A tyrosine sits in a loop in the middle of this binding site, with an arginine on one side and a histidine on the other. It belongs to a blue (type 1) copper domain-containing protein from an Anaerolineae bacterium, and the sequence used here may be one domain of that protein.

The target: MMLNRRELLAMIGIGVGGLVTGCGTSREPNYTVVIRNAAVFDPATLVVPVGSVVAWHNRADRVHTITADPAQAQLPARVILPPGVTPFDSGNVFAGERWVYRFETPGTYVYFCRYHELDEMLGAITVVA

The starting design, a 63-residue minibinder: SKEDIILTIQENIRKIIRIMRRSIRYLRRGAKSEEDRQQIELDLKQIRFKLPNIIELIEALLQ

The two are predicted to dock like this:
Amino acid sequence: MMLNRRELLAMIGIGVGGLVTGCGTSREPNYTVVIRNAAVFDPATLVVPVGSVVAWHNRADRVHTITADPAQAQLPARVILPPGVTPFDSGNVFAGERWVYRFETPGTYVYFCRYHELDEMLGAITVVA
Amino acid sequence: SKEDIILTIQENIRKIIRIMRRSIRYLRRGAKSEEDRQQIELDLKQIRFKLPNIIELIEALLQ
């Protein structure tokens, strides 16, 4: 019984429930968005499985927020949440700090920075079931 | 850090000043069109949203 990695992945990749995406070595996928000096979220769009934890690292020289709350938006129609999801706001994420959020509900999330909404500092996370 | 907070405050104050200058130009012309009046109202809304955020940043400097 000498199965190489390719053969083993082919045999188990289809029918085993409960495996994390990929090769089964990932236990808790951890996605990263970097906040950069151009007042941008990098990447600006991201697709993650339900249950993923996303970390925002502020590598800019300004204070930023991750805000998915229409009540705090000057242009509320830009903010998107799946039905039933409670709006969220990181509060201030200072230079060099990070903030994390776990996505429990499938759907599209569009968020913004409260200080840079007029600069169209927007990000999107699509959470897939 | 204090520097990132100060820079963020300064940036947003500059944006408020730019918005106010635009509104003053419309008012000096007498706000003659419905479009002018609608733009002034949007400008005021933008200022109302920005001021609480700036206050929050100033409070962060006091800590």
């Amino acid at each position: 019984m000498m199965l190489n990695r390719r053969e083993l992945l082919a045999m188990i990749g289809i029918g085993v429930g409960g495996l994390v995406t990929g090769c089964g070595t990932s236990r808790e996928p951890n996605y990263t968005v970097v906040i950069r000096n151009a007042a941008v979220f990098d990447p600006a769009t991201l697709v993650v499985p339900v249950g993923s934890v996303v970390a925002w690292h502020n590598r800019a020289d300004r204070v930023h927020t991750i805000t998915a709350d229409p009540a705090q938006a000057q242009l509320p129609a830009r903010v998107i949440l799946p039905p039933g999801v409670t709006p969220f706001d990181s509060g201030n994420v200072f230079a060099g700090e990070r903030w994390v959020y776990r996505f429990e509900t499938p759907g599209t999330y569009v968020y913004f920075c409260r200080y840079h909404e007029l600069d169209e500092m927007l990000g999107a996370i699509t959470v897939v079931a | 850090s204090k520097e990132d907070i100060i820079l963020t405050i300064q940036e947003n104050i500059r944006k408020i000043i730019r918005i106010m200058r635009r509104s003053i130009r419309y008012l000096r012309r007498g706000a003659k069109s419905e479009e002018d009046r609608q733009q002034i109202e949007l400008d005021l809304k933008q200022i109302r949203f920005k001021l609480p955020n700036i206050i929050e940043l100033i409070e962060a400097l006091l800590q």

The tyrosine is the target's Y115, and the binder reaches it with both of its interface helices. Helix 1 also runs past the target's R62, V63, F94, A95, H116 and D119, while helix 2 meets Q72 to Q74, R114 and L118. All the structures and binding effects here come from computation, not experiment.

A script picks the swaps, which are always in the binder. Each mutant is built on the best design so far, the baseline, and compared with it.

We begin with E41A+F49H on helix 2. E41 has no steady contact with the target, while F49 lies against the target's Q72, A73 and Q74. The binder with these swaps is a weaker predicted hit than the baseline, and it cannot be placed on the target with confidence. A smaller, more polar ring may cover that stretch less well, though the two swaps can't be separated.

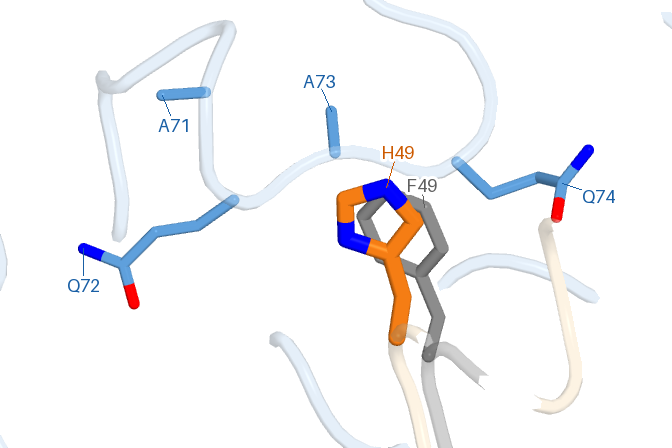
F49H beside the target's A71 to Q74, with the old side chain in gray, the new one in orange and target residues in blue. In every panel, a dashed line is a polar contact in that particular model; a bond that most other predictions lack is treated as absent in the text.

T8S+Q46R changes both helices. T8 hydrogen-bonds to the backbone of the target's V63 and nestles against V63 and Y115, and Q46 touches the target's Q74 and L118. The outcome for predicted binding is a decline, with no reliable pose. Serine keeps the hydroxyl but lacks threonine's methyl group, and arginine adds length and charge. Either could be responsible.

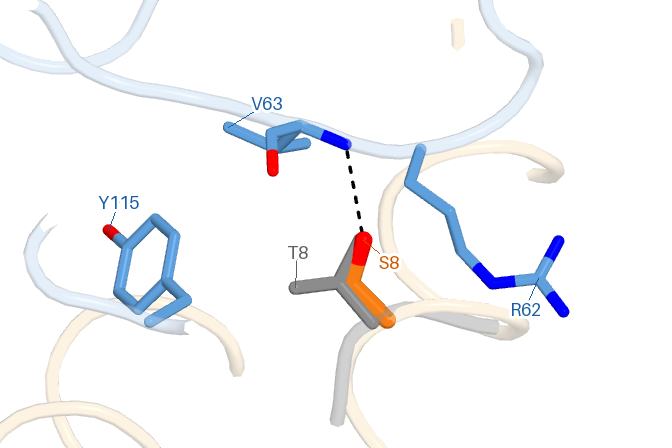
T8S with the target's R62, V63 and Y115.

K50V replaces a helix 2 lysine that only grazes the target's Q74 and Y115. When it is modeled, the complex is greatly stabilized, and this mutant becomes the baseline. V50 just brushes the target's L118, and the binder's F49 loses touch with Q72, so the contacts hardly explain so large a gain. One possibility is that a compact, nonpolar side chain spares the cost of confining a flexible, charged one near L118.

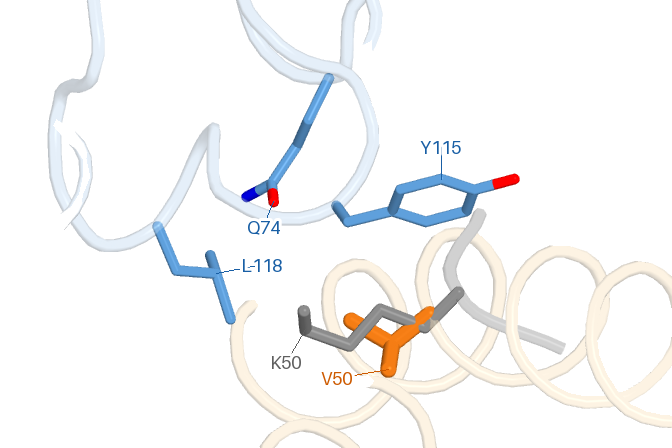
K50V with the target's Q74, Y115 and L118.

In L7I+E56R, the original leucine rests on the target's D61 and R62, and the glutamate forms a salt bridge with the target's R114. The variant's predicted affinity comes out behind the baseline's. I7 touches only R62, which the binder's E11 now leans on too, and R56 puts a positive charge next to R114. Turning attraction into repulsion is the likelier culprit, but L7I may contribute.

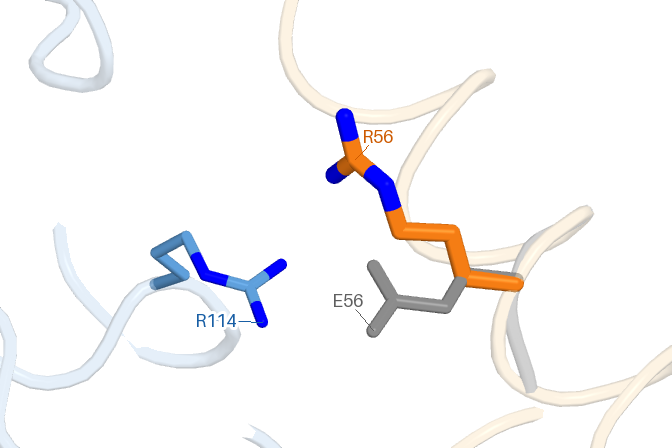
E56R near the target's R114, with the old binder laid onto the new pose.

I5V+L57F alters a hydrophobic cluster, where I5 touches the target's V63 and F94, and L57 touches V63 and Y115. This binder is predicted to be a far weaker hit, and no dependable complex emerges. Shrinking one side chain while enlarging the other may spoil the fit around V63, even though both stay nonpolar.

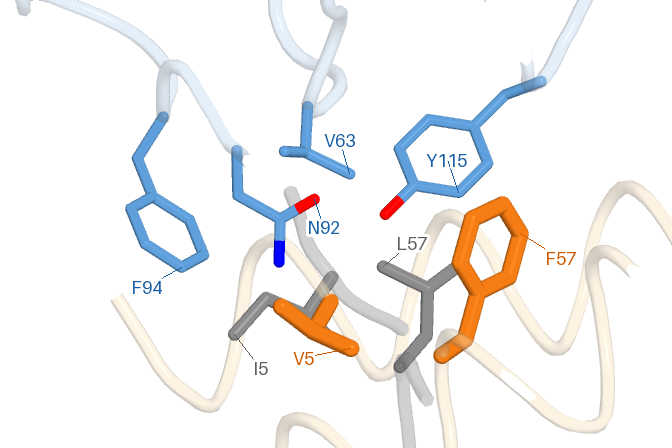
I5V and L57F among the target's V63, N92, F94 and Y115.

L7R acts alone on the leucine that lies against the target's D61 and R62. The result is a steep decline in predicted binding, and the binder's position becomes uncertain. Arginine might have paired with D61, but it would also bring its charge close to R62. That repulsion, or the loss of leucine's nonpolar surface, could explain the drop.

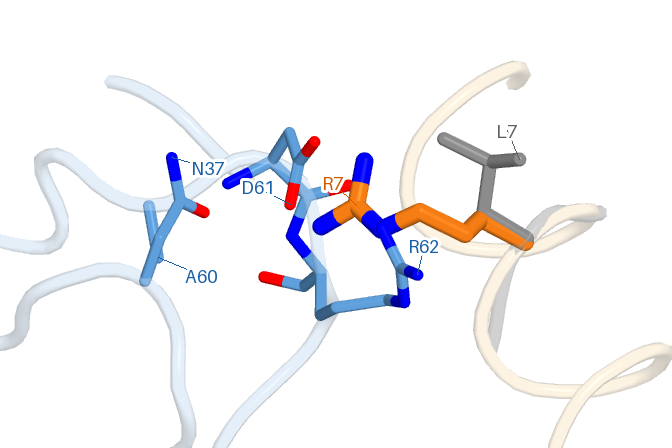
L7R near the target's D61 and R62, with the variant laid onto the earlier design's pose.

D4E lengthens an aspartate that sits against the target's R62, V63 and A95 and hydrogen-bonds to the A95 backbone. The modeled complex is strongly destabilized. Yet E4 keeps all of these contacts and adds F94, so no lost interaction accounts for it. Perhaps the longer side chain must strain to make the same backbone bond.

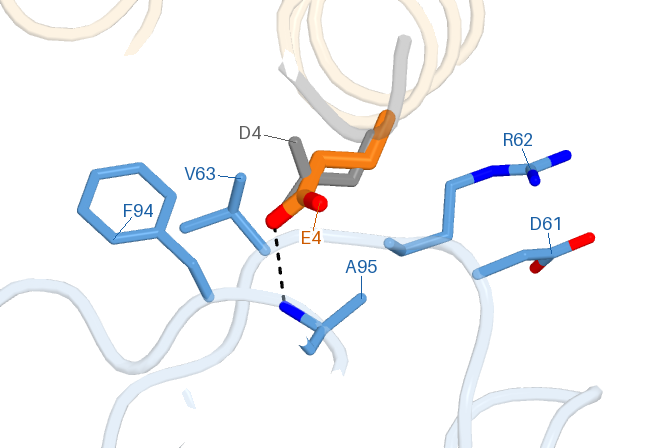
D4E with the target's R62, V63, F94 and A95.

E11D shortens a glutamate that forms a salt bridge with the target's R62 and a hydrogen bond with H116, while sitting near the like charge of D119. Its predicted affinity comes out ahead, and it becomes the baseline.

D11 keeps both bonds, tucks against R62 and is no longer close to D119. Nearby, the binder's N12 gains a hydrogen bond to the Y115 backbone, while its K15 gives one up and settles against L118. The shorter acid probably keeps the attraction with less of the repulsion.

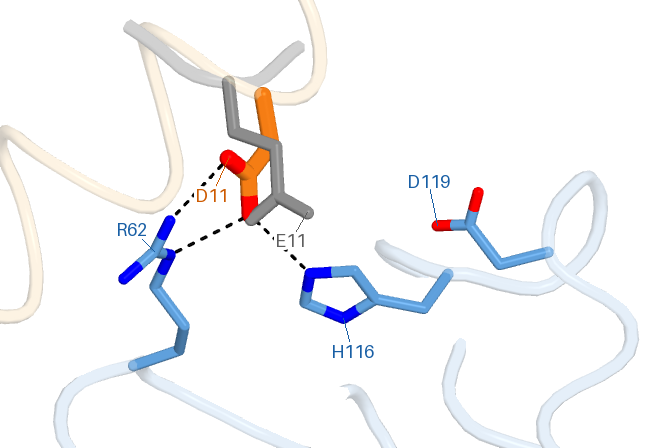
E11D with the target's R62, H116 and D119.

D11Y puts an aromatic ring in place of that aspartate, the partner of the target's R62 and H116. The binder is a much weaker predicted hit. Y11 lies against H116 and D119 and hydrogen-bonds to D119, but the salt bridge is gone, as are the hydrogen bonds from the binder's N12 and E56 to Y115. The new bond seems a poor trade for the charge pair.

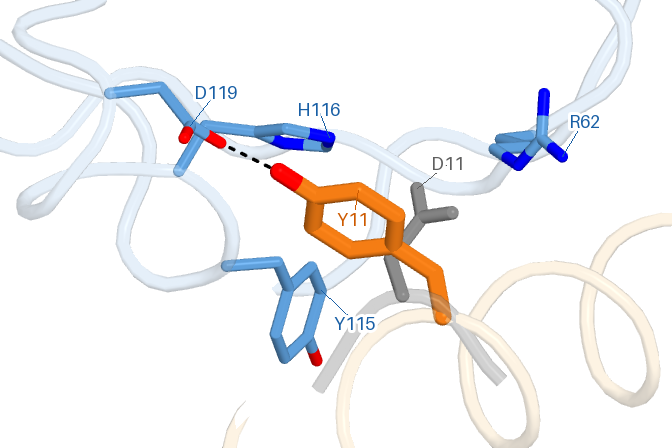
D11Y with the target's R62, Y115, H116 and D119.

D11S+A60P changes the same link to R62 and H116, along with a helix 2 alanine that only skims the target's N92. Predicted binding declines sharply, with no trustworthy placement on the target. Serine cannot form a salt bridge, and proline tends to disrupt a helix, so either swap or both could be at fault.

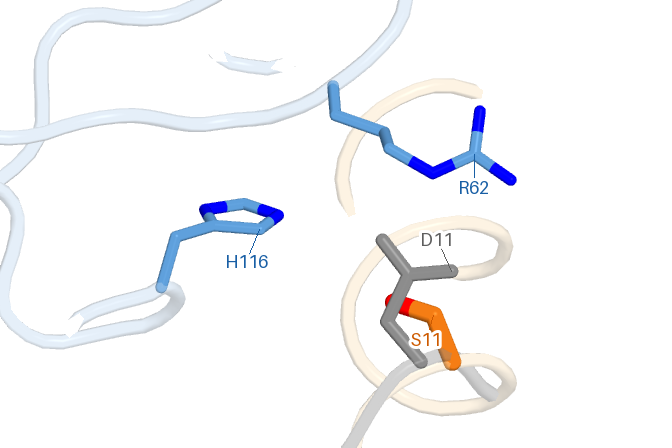
D11S with the target's R62 and H116.

D11H offers histidine in place of the aspartate bonded to the target's R62 and H116. When it is modeled, the complex is destabilized. H11 touches H116 and hydrogen-bonds to D119, while the binder's T8 and L57 lose their packing against V63. As with tyrosine, bonding to D119 apparently doesn't make up for losing the bridge to R62.

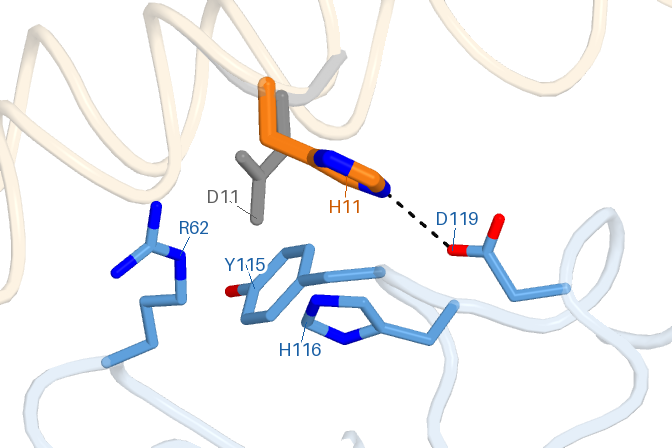
D11H with the target's R62, Y115, H116 and D119.

F49Y+L57V returns to helix 2, where F49 now covers the target's A73 and Q74, and L57 meets V63 and Y115. The variant's computed affinity comes out far behind, and its pose is unreliable. Valine is shorter than leucine and less at home in a helix, while tyrosine's hydroxyl needs room and a partner. Both mutants that alter L57 have fared badly, but each carries a second swap.

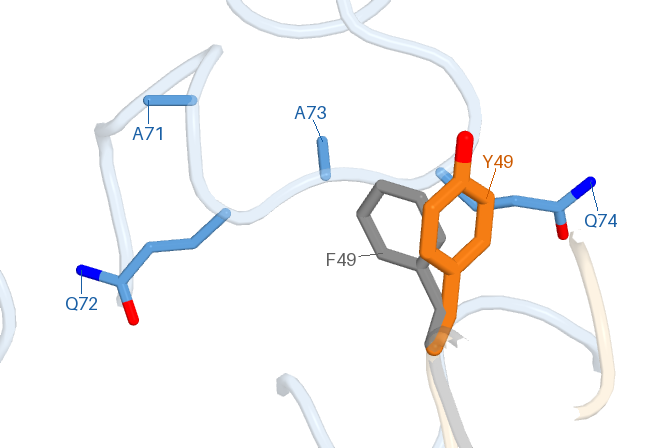
F49Y beside the target's A71 to Q74, with the variant laid onto the earlier design's pose.

K45R exchanges one positive side chain for another, at a lysine that in this baseline only just reaches the target's Q74. The binder is a comparable predicted hit, so the baseline stays. R45 hydrogen-bonds to the Q74 backbone, but at the edge of the interface such a bond may be worth little more than one to water.

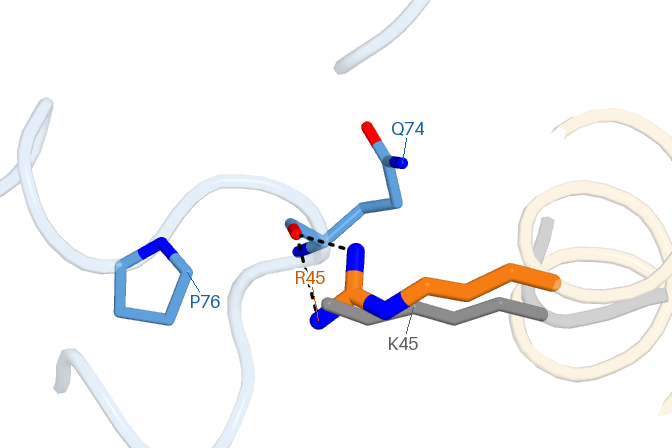
K45R with the target's Q74 and P76.

E35R+K45H pairs another swap of that lysine, lightly in touch with Q74, with a charge reversal at E35, which has no lasting target contact. The outcome for predicted binding is an improvement, and both swaps join the baseline.

H45 hydrogen-bonds to the Q74 backbone and also rests against that residue, while R35 stays clear of the target. The binder's V50 now sits firmly against L118, although its Q46 loses Q74 and its D11 loses packing with R62 while keeping the salt bridge. The histidine's fit may be what helps, but an indirect effect of R35 can't be excluded.

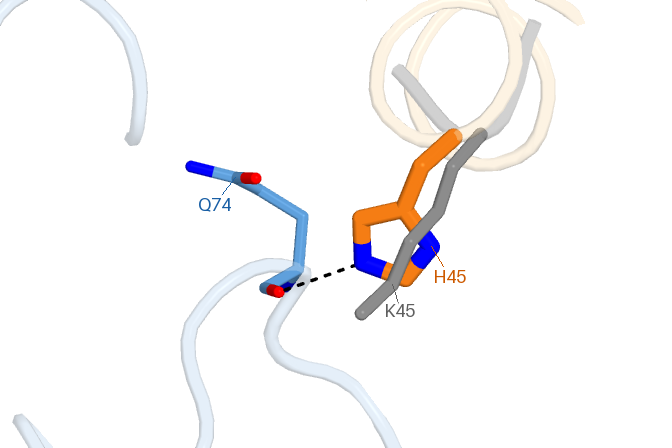
K45H with the target's Q74.

D11W brings the largest side chain to the position that bridges to the target's R62 and hydrogen-bonds to H116. The modeled complex is greatly destabilized. W11 spreads across the target's A39, R62, H116 and D119 and hydrogen-bonds to D119. That is a broader footprint than aspartate's, which suggests that charge and fit matter more here than coverage.

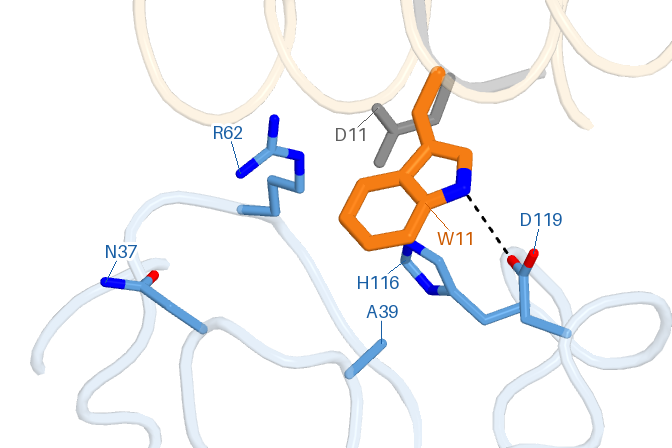
D11W with the target's A39, R62, H116 and D119.

N12Q extends an asparagine that hydrogen-bonds to the backbone of the target's Y115. Its predicted affinity comes out behind. Q12 keeps the bond and adds packing against Y115, and the binder's D11 leans on R62 again. However, D11 loses its bond to H116, and the binder's K15 and V50 both come away from L118. The extra length seems to unsettle the neighbors.

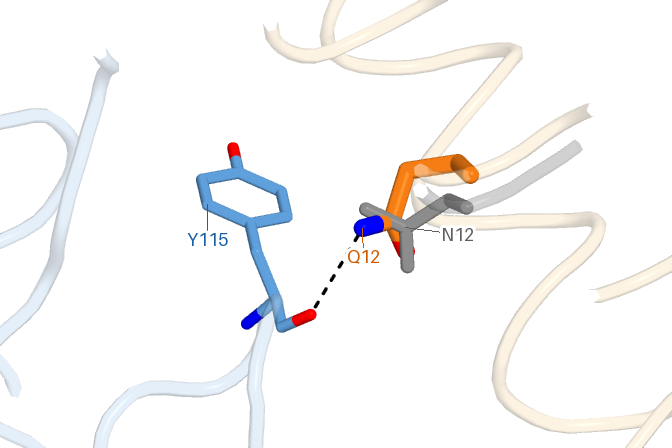
N12Q with the target's Y115.

I16V trims a helix 1 isoleucine that has no consistent contact with the target. The binder is predicted to be a comparable hit, and the baseline is unchanged. V16 doesn't engage the target either, which probably explains why this modest swap matters so little.

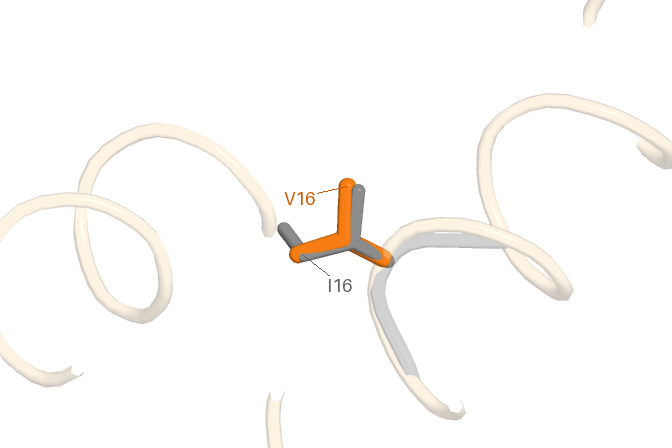
I16V, with no target residue close enough to be drawn.

D4P+V50Y changes the aspartate that touches the target's R62, V63 and A95 and bonds to the A95 backbone, plus the valine against L118. Predicted binding declines. P4 touches D61, R62 and A95 but makes no hydrogen bond, while Y50 lies against L118 and bonds to its backbone. Elsewhere in the binder, D11 gains packing with R62 and A60 with F94, but L7 loses D61 and E56 loses its bond to Y115. Either swap could be costly.

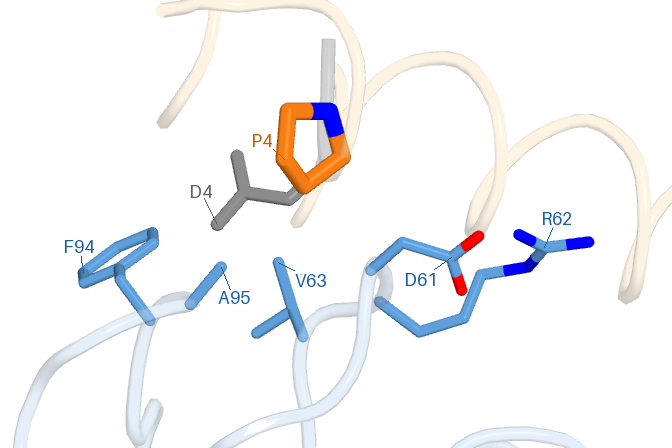
D4P with the target's D61, R62, V63, F94 and A95.

V50Y on its own replaces just the valine resting on the target's L118. When it is modeled, the complex is destabilized. Y50 still touches L118 and hydrogen-bonds to the backbones of E117 and L118, so the contacts give no clear reason, though its bulk may be awkward here. Since this swap alone is enough for a decline, the previous result can't be pinned on D4P.

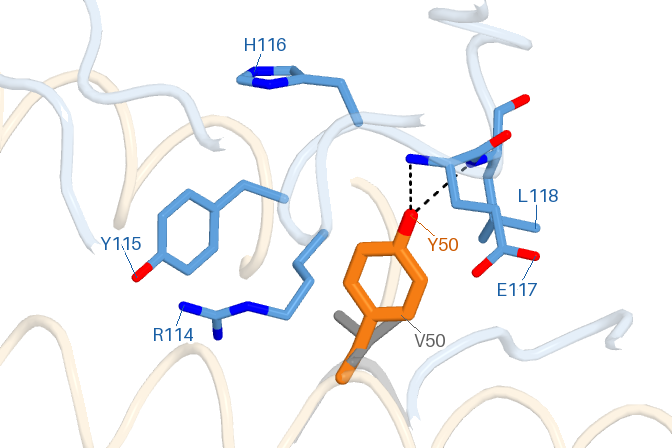
V50Y with the target's R114 to L118.

The best design overall carries E11D+E35R+K45H+K50V. It has a confidently modeled interface and is predicted to bind far better than the starting design.

Its sequence: SKEDIILTIQDNIRKIIRIMRRSIRYLRRGAKSERDRQQIELDLHQIRFVLPNIIELIEALLQ

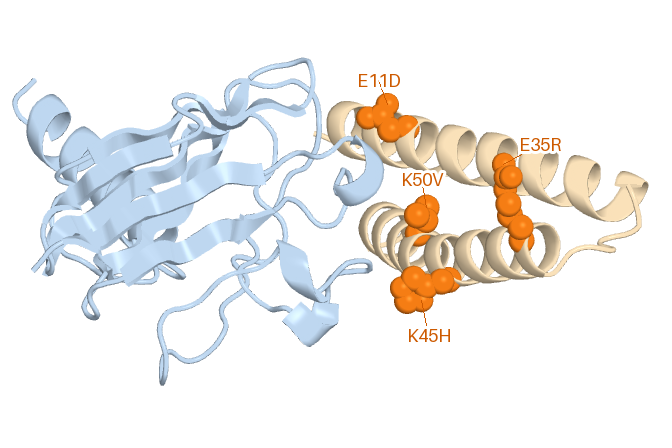
The whole final complex, with the target in pale blue, the binder in pale orange and the side chains that differ from the start as orange spheres.

So what does this target want? On helix 1, the predictions favor short polar side chains. Aspartate at binder position 11 pairs with the target's R62 and H116 while staying away from D119, which the binder's K15 bridges instead. D4 and N12 reach the target's backbone at A95 and Y115, and both do better than their longer relatives. Position 7 prefers leucine to arginine beside R62.

On helix 2, they favor a compact nonpolar residue at position 50 next to the target's L118, with valine ahead of both lysine and tyrosine. Evidence from paired swaps also supports an acid at 56 facing R114, histidine at 45 against Q74, and phenylalanine at 49 along Q72 to Q74. On the same weaker footing, the binder's I5, T8 and L57 are best left as they are around the target's V63, F94 and Y115.

The things to avoid are positive charges facing R62 or R114, aromatic rings at position 11, and extra length where a short side chain already reaches its partner. In these models, added contacts often come with weaker predicted binding, and the better designs are those with compact side chains of suitable charge.